Client: Which surface of the target does this binder cover?

Consultant: A mostly helical face, with an adjoining loop, on a GAF domain-containing protein from Vitreoscilla. All structures and binding changes here are computed predictions, with no measurement to confirm them.

Client: The target sequence is: MSQNLIKDYLRTQGIKLPIEMVQVAYLTLGTVYNVAEVKDLPANLWQDTTHDFDAVSVLEQSGIHNDFLRSVYAVLDSTFQRYPAKVALYVVQPEVEGLVLNRFWHNGMNMPQSLNAAEHGQCLLHRVAQTGWGQLIDDAQRWVNISEMSAEESHLGLSQMLWPLTTPSGAVLGVLYVTSPEVAAFDENAQAWWLGAALTVADALYNVFPPVGADLED

The starting minibinder, 66 residues long, is: MYVEILTRDGTFREIPLPVLLAILDFFGGDPERDDDDDNDDEVVVPFFGSRRFGRLRFVFRIRFDR

Backbone model:
């Protein structure tokens, strides 16, 4: 990815990170995605015995191969090993109107498996998916105080990052949600590497769920 | 001088030196003796906490001519 695309993302999202730091993270995690070797795994792993919904069934309906899921998990696990956090990956359900997101991966984040507009349209993650505008929150309690976040959402962590997974055209493919219990827990490196992970996953989703065409997405 | 890394499709692609340094710093794993090339380096790291699920294999080489 050229620095111009990263610069445009940072400018659009209002995030002040060194572009070079994000670029190194993105290129490195893109390499992780491309070099992950997948072994014959038990079907119950990719049929999601470790998650709360059947991500494999969703992927198969969309023509996605098992290797994609493993490569995305390799990116997220690699980032987690260096920058530990509570993490959830939510992916927009392809070809479903009304903006439904399904949780593809998490490591202990207590949130619903599916998010829809009727039940969850006011939660921060769903609002990020609606708008395409991510959030970098140093203290979730301040957001609760102004009624922009529920107390339940703040219990996910006082520091929060929500990175929209966008196409080059700006369509939202999902949201990467990253939290930590402490105020201001994410330094520039943690922010850059989790953003690099989000950009890598966004590319992966876009390559597997390409828009069906502008006239089909009207 | 530039650095290349082996991609999944079996071809070498150039990577920036900071990316190589990040791989070495970030993953730092046990080198395995699986290279057939004298000057190649290899870093093998399992993901999902064990080798039974898969692994990361970084094979890179240093080039001196373009």
């Amino acid at each position: 990815m050229s620095q111009n695309l990263i610069k445009d993302y940072l400018r659009t999202q209002g995030i002040k990170l060194p572009i070079e730091m994000v670029q190194v993270a993105y290129l490195t995690l893109g390499t992780v995605y491309n070099v992950a070797e997948v072994k014959d795994l038990p079907a119950n792993l990719w049929q999601d015995t470790t998650h709360d919904f059947d991500a494999v069934s969703v992927l198969e309906q969309s023509g996605i191969h098992n290797d994609f899921l493993r490569s995305v998990y390799a990116v997220l696990d690699s980032t987690f090993q260096r920058y530990p956090a509570k993490v959830a990956l939510y992916v927009v359900q392809p070809e479903v109107e009304g903006l439904v997101l399904n949780r593809f991966w998490h490591n202990g984040m207590n949130m619903p498996q599916s998010l829809n507009a009727a039940e969850h349209g006011q939660c921060l993650l769903h609002r990020v998916a609606q708008t395409g505008w991510g959030q970098l929150i140093d203290d979730a309690q301040r957001w609760v105080n102004i009624s922009e976040m529920s107390a339940e959402e703040s219990h996910l962590g006082l520091s929060q990052m929500l990175w929209p997974l966008t196409t080059p055209s700006g369509a939202v493919l999902g949201v990467l949600y990253v939290t930590s219990p402490e105020v201001a827990a994410f330094d520039e490196n943690a922010q850059a590497w989790w953003l690099g992970a989000a950009l890598t996953v966004a590319d992966a989703l876009y390559n597997v769920f390409p828009p069906v065409g502008a006239d089909l997405e009207d | 001088m530039y650095v290349e890394i082996l991609t999944r499709d079996g071809t070498f692609r150039e990577i920036p030196l900071p990316v190589l340094l990040a791989i070495l710093d970030f993953f730092g794993g046990d080198p395995e003796r699986d290279d057939d090339d004298d000057n190649d380096d290899e870093v093998v790291v399992p993901f999902f906490g064990s080798r039974r699920f898969g692994r990361l294999r970084f094979v890179f080489r240093i080039r001196f001519d373009r």

Binder loop residue R8 hydrogen-bonds to target S71 and the backbone of Y33 and N34, while helix residue I23 grazes target T28 and T31. What is the verdict on R8K+I23A: tighter, looser or the same?

Consultant: Much looser, in the prediction. No reliable pose emerges. Lysine may be unable to reproduce arginine's spread of hydrogen bonds, though I23A could also contribute.

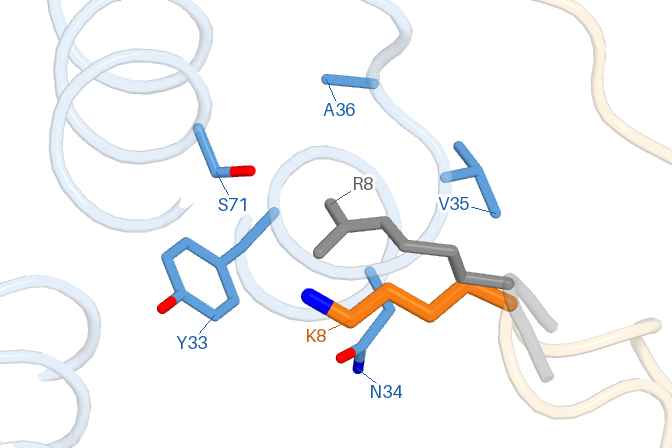
R8K beside target Y33, N34 and S71, with the old side chain gray, the new one orange and target residues blue. Dashes in these pictures mark polar contacts in a single prediction; the description keeps to bonds found in a majority of the models.

Client: In the binder's loops, P16 rests on target L27, and F47 on target A74. Does P16M+F47D help, hurt or do neither?

Consultant: It is predicted to hurt, and the binder's placement is uncertain. Losing proline may loosen its loop, and aspartate may sit poorly near the target's acidic D77.

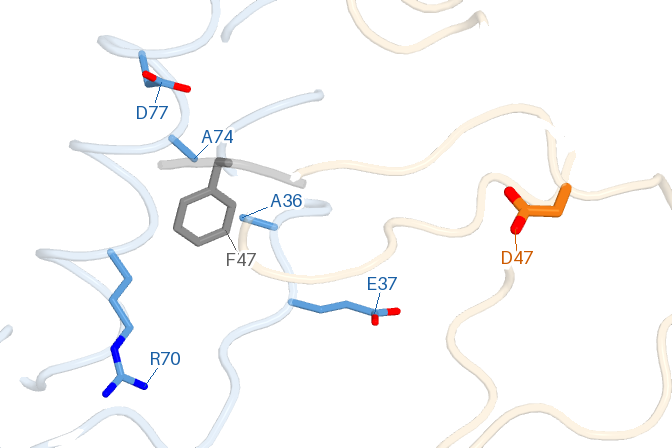
F47D, laid onto the earlier pose, near target E37, A74 and D77.

Client: Binder helix residue F26 lies against target R82, Y83 and W193. Binder G54 and R57 skim target E37, with R57 also near V35. What happens to affinity with F26E+G54Q+R57Y?

Consultant: Predicted affinity falls. There is no dependable structure to inspect, but a charged glutamate plausibly suits that partly aromatic patch poorly.

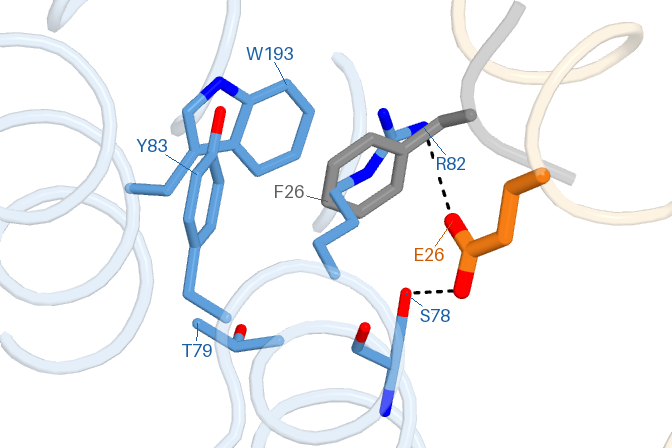
F26E with target R82, Y83 and W193.

Client: Binder R8 has its hydrogen bonds, and loop residue L56 covers target V32 and A36. If I introduce R8Q+L56Q, does binding go down?

Consultant: Yes, it is expected to drop. The new contacts are unresolved. Glutamine is shorter than arginine and more polar than leucine, so either site could suffer.

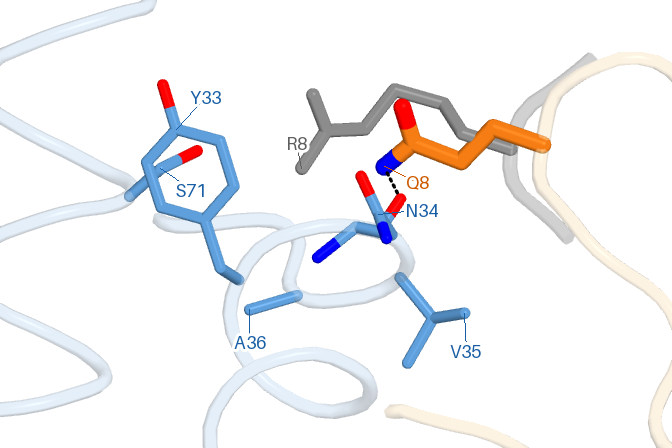
R8Q with target Y33, N34 and S71.

Client: Binder strand residue I5 touches target T31, F26 meets the patch around target R82, and F47 meets target A74. True or false: I5Y+F26L+F47Y changes binding very little.

Consultant: False; modelled binding improves, and this replaces the start as the working design. Y5 spans target T31, N34 and V35 and hydrogen-bonds to N34. L26 still meets target R82, while Y47 has no stable contact. Y5's ring and hydroxyl offer the likeliest explanation, although no design isolates it.

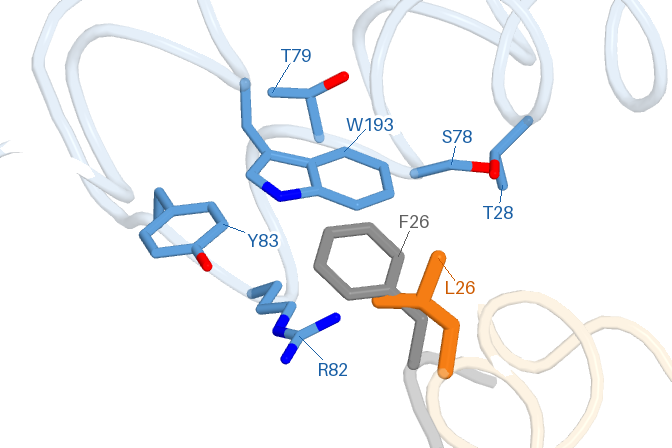
F26L with target S78, R82, Y83 and W193.

Client: On the binder helix, I23 now rests on target T31, and D25 forms a salt bridge with target R82. Does I23Y+D25S gain or lose affinity?

Consultant: It loses a great deal of predicted affinity, with no trustworthy pose. Serine cannot supply the charge pairing, and tyrosine may crowd the target helix.

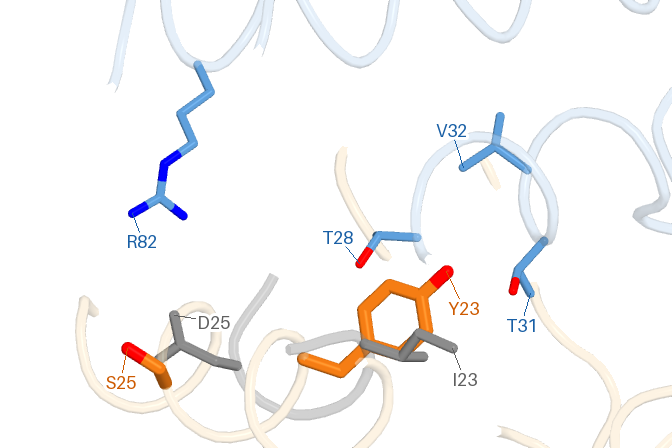
I23Y+D25S with target T28, T31 and R82.

Client: Binder R8 holds target Y33, N34 and S71, while loop residues S50 and G54 just brush target D77 and V38, respectively. Your verdict on R8Y+S50Y+G54W?

Consultant: Looser, as modelled. W54 nestles among target residues including V32, V38 and Y73 and hydrogen-bonds to D77. However, Y50 finds no lasting partner, and Y8 only grazes target N34. Losing arginine's hydrogen bonds may outweigh the added packing.

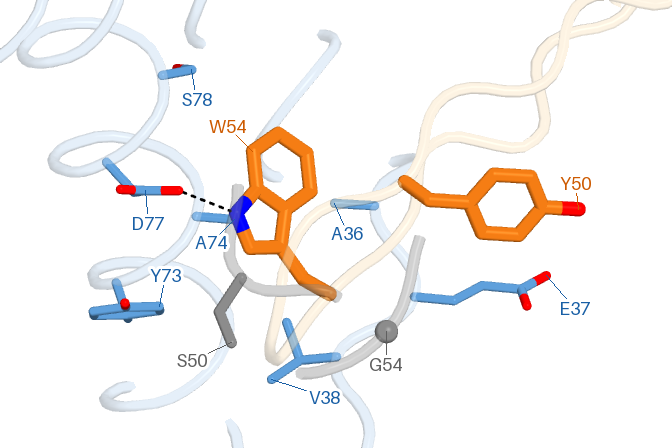
G54W+S50Y with target V38, Y73 and D77.

Client: Binder strand residues T11 and F12 and loop residue R52 make no consistent target contact. How would you rate T11E+F12W+R52L?

Consultant: It helps in the prediction and becomes the working design. The new residues also lack steady contacts, so they offer no direct explanation. Elsewhere, binder R8 adds a hydrogen bond to target N34's backbone, R51 meets target D77, and F53 leaves target L41.

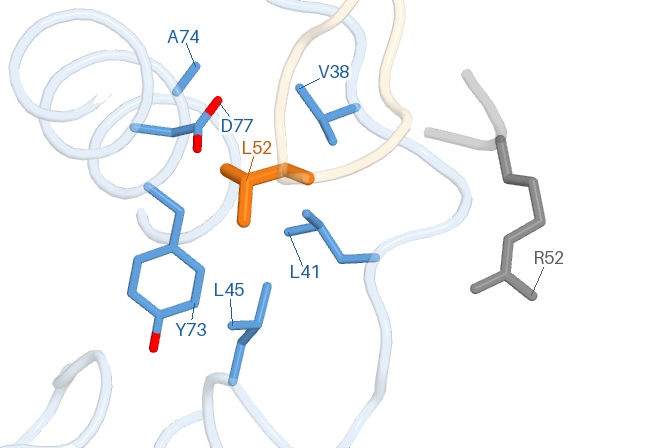
R52L, with the old binder laid onto the new pose, near target L41, A74 and D77.

Client: Along the binder's first strand, Y5 spans target T31, N34 and V35, L6 skims V35, and T7 leans on N34. What does Y5T+L6W+T7S do to affinity?

Consultant: Computed affinity falls sharply. T5 keeps only target T31, while W6 and S7 lightly touch target N34 and A36. The shorter side chains at 5 and 7 probably weaken the strand's hold.

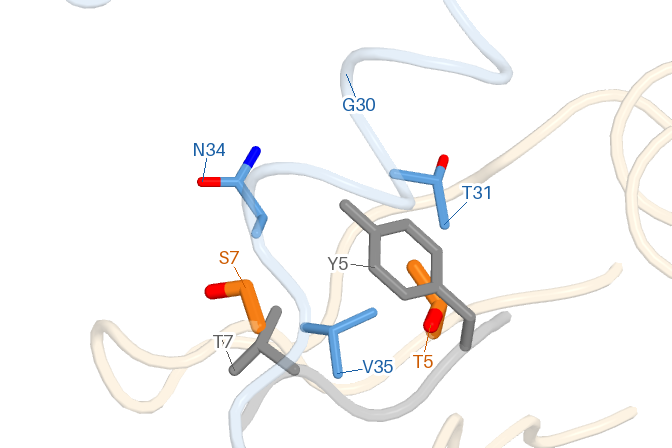
Y5T+T7S with target T31, N34 and V35.

Client: Binder Y5 hydrogen-bonds to target N34, R51 lies against target D77, and R57 grazes target V35. Does binding go down with Y5K+R51Q+R57Y?

Consultant: Yes, steeply, in the prediction. The arrangement is uncertain, but another large loss on replacing Y5 suggests that its ring and hydroxyl matter.

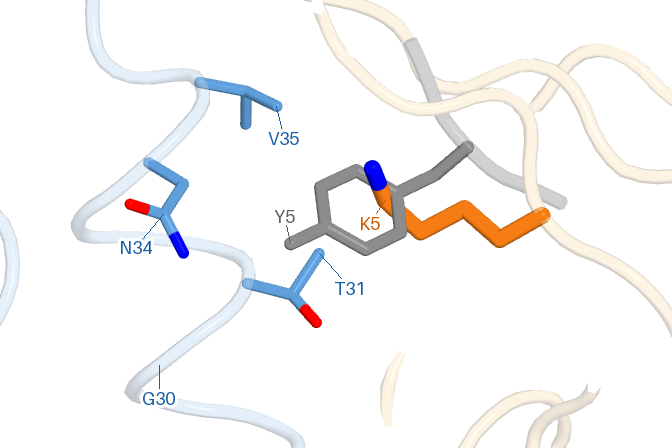
Y5K with target T31, N34 and V35.

Client: Binder P18, S50 and R55 have only glancing contact with target V24, Q81 and E37, respectively. True or false: P18E+S50E+R55Y changes binding very little.

Consultant: True, as computed, so the working design stays. E18 and Y55 remain marginal, and E50 has no stable partner. Binder R51 also leaves target D77. These positions seem to contribute little in this pose.

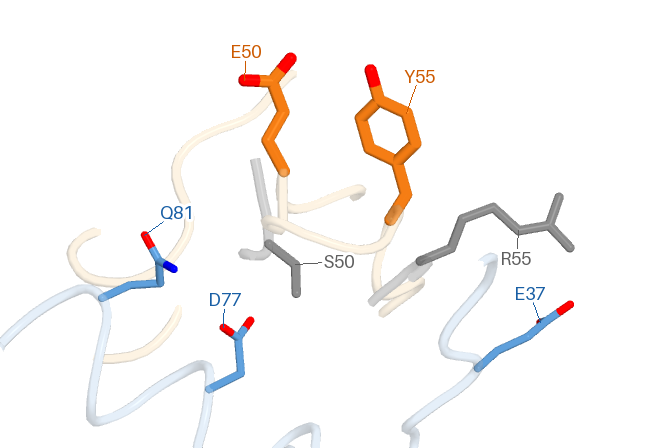
R55Y+S50E with target E37, D77 and Q81.

Client: Binder L26 touches target R82 and W193, while loop residues G49 and L52 lack steady contacts. Does L26F+G49S+L52R gain or lose affinity?

Consultant: Neither; predicted affinity is conserved, and the substitutions are not kept. F26 adds target Y83, S49 brushes target D77 and Q81, and R52 brushes target D40 and P42. Either hydrophobic residue apparently serves at 26.

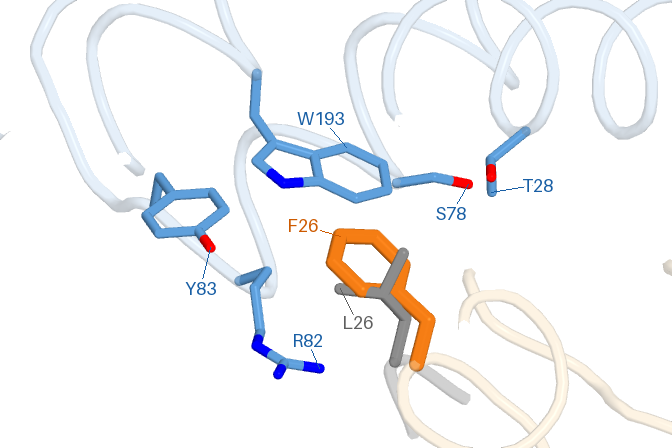
L26F with target R82, Y83 and W193.

Client: Binder T7 sits against target N34, I23 against target T31, and helix residue F27 against target V32 and S78. Tighter, looser or the same for T7E+I23E+F27T?

Consultant: Far looser, by prediction, and without a credible pose. Adding acidic groups at packed sites while removing an aromatic ring probably undermines the interface, though the effects cannot be separated.

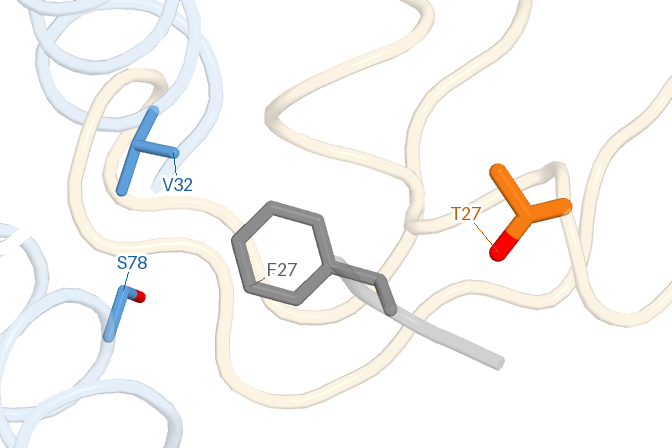
F27T, laid onto the earlier pose, with target V32 and S78.

Client: Binder R13 and R55 skim target N34 and E37, respectively, and L56 covers target V32 and A36. Is R13Q+R55L+L56Q helpful, harmful or neutral?

Consultant: Harmful, the prediction says. Q13 stays peripheral, L55 has no steady contact, and Q56 shifts to target E37, hydrogen-bonding to its backbone. Both designs containing L56Q fare worse, suggesting that this site prefers a nonpolar side chain.

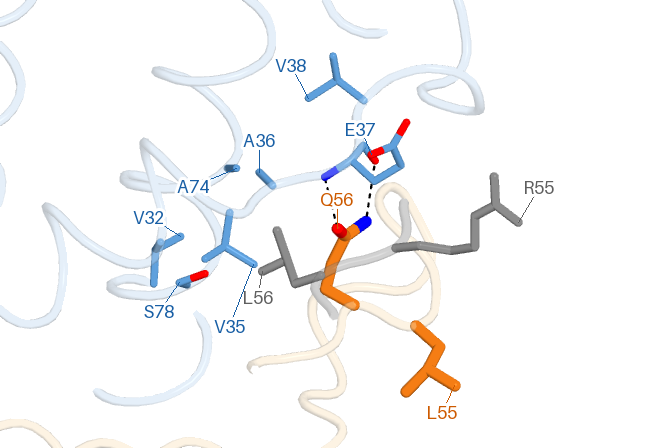
L56Q+R55L with target V32, A36 and E37.

Client: Binder T7 meets target N34, R51 meets target D77, and L52 has no regular partner. Where does affinity go with T7A+R51Y+L52Y?

Consultant: Modelled affinity falls. Y52 reaches target K39 and new backbone hydrogen bonds form along that target loop, but Y51 disengages and A7 scarcely reaches target N34. Binder Y5 and R8 also lose hydrogen bonds to N34, which may be the greater cost.

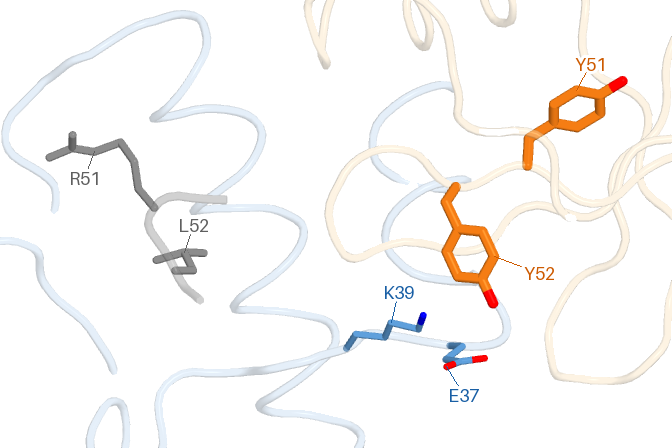
R51Y+L52Y, with the old binder laid onto the new pose, near target E37 and K39.

Client: Binder T7 leans on target N34, P16 rests on target L27, and P18 grazes target V24. Would T7N+P16T+P18A lower binding?

Consultant: Yes, a drop is predicted. N7 and A18 keep similar contacts, but T16 loses target L27. Removing the prolines might also make the start of the binder helix more flexible.

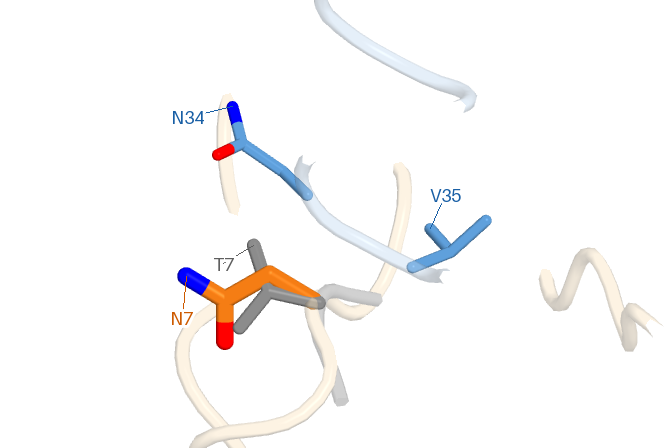
T7N with target N34 and V35.

Client: Binder I23 lies against target T31, and S50 just reaches target Q81. True or false: I23T+S50P makes little difference.

Consultant: False; predicted binding improves, making this the working design. T23 only brushes target T28 and T31, while P50 settles against target Q81. Binder L52 now meets target A74, and R55 hydrogen-bonds to target D40's backbone, although L26 leaves target W193. Proline may shape the loop favorably, but its effect is not isolated from I23T.

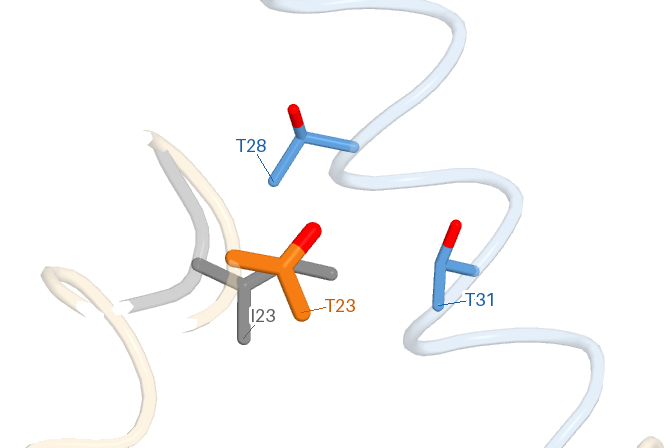
I23T with target T28 and T31.

Client: Binder L52 now sits among target L41, A74 and D77, R55 lies along target V38 and D40, and L6 skims target V35. Does L6I+L52R+R55I gain or lose affinity?

Consultant: It is expected to lose affinity. I6 changes little, but R52 and I55 both lose steady contact. Substitutions at 52 and 55 are tolerated in earlier designs, so they probably cost more once this loop is engaged.

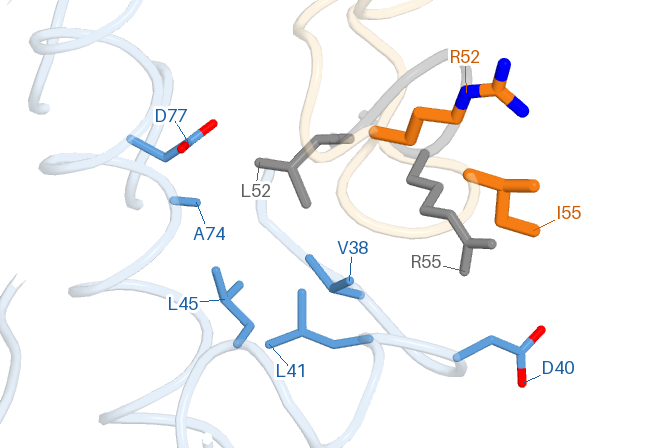
L52R+R55I with target V38, D40, L41 and A74.

Client: Which design is best overall?

Consultant: The one carrying I5Y+T11E+F12W+I23T+F26L+F47Y+S50P+R52L. It is predicted to bind far better than the start, with a confidently modelled interface. Its sequence is: MYVEYLTRDGEWREIPLPVLLATLDLFGGDPERDDDDDNDDEVVVPYFGPRLFGRLRFVFRIRFDR

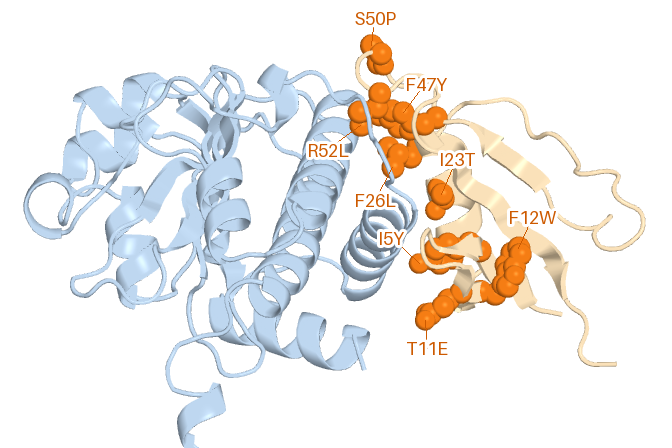
The final complex, with the target pale blue, the binder pale orange and side chains that differ from the start as orange spheres.

Client: What does this target want from a binder?

Consultant: Because the substitutions come in groups, individual preferences are inferences. Around target N34, the predictions favor packing combined with hydrogen bonds, from tyrosine at binder position 5, threonine at 7 and arginine at 8. On the binder helix, they favor aspartate at 25 opposite target R82, leucine or phenylalanine at 26, and phenylalanine at 27 against target V32.

In the binder's later loop, they favor P50 against target Q81, leucines at 52 and 56 on largely nonpolar surface, and R55 reaching target D40's backbone. Binder R51 adds a salt bridge to target D77.

They disfavor replacing binder Y5, R8 or P16, putting acidic groups at 23, 26 or 47, and making 27 or 56 polar. Designs that gain contacts elsewhere while giving up the hydrogen bonds around target N34 are still predicted to bind worse.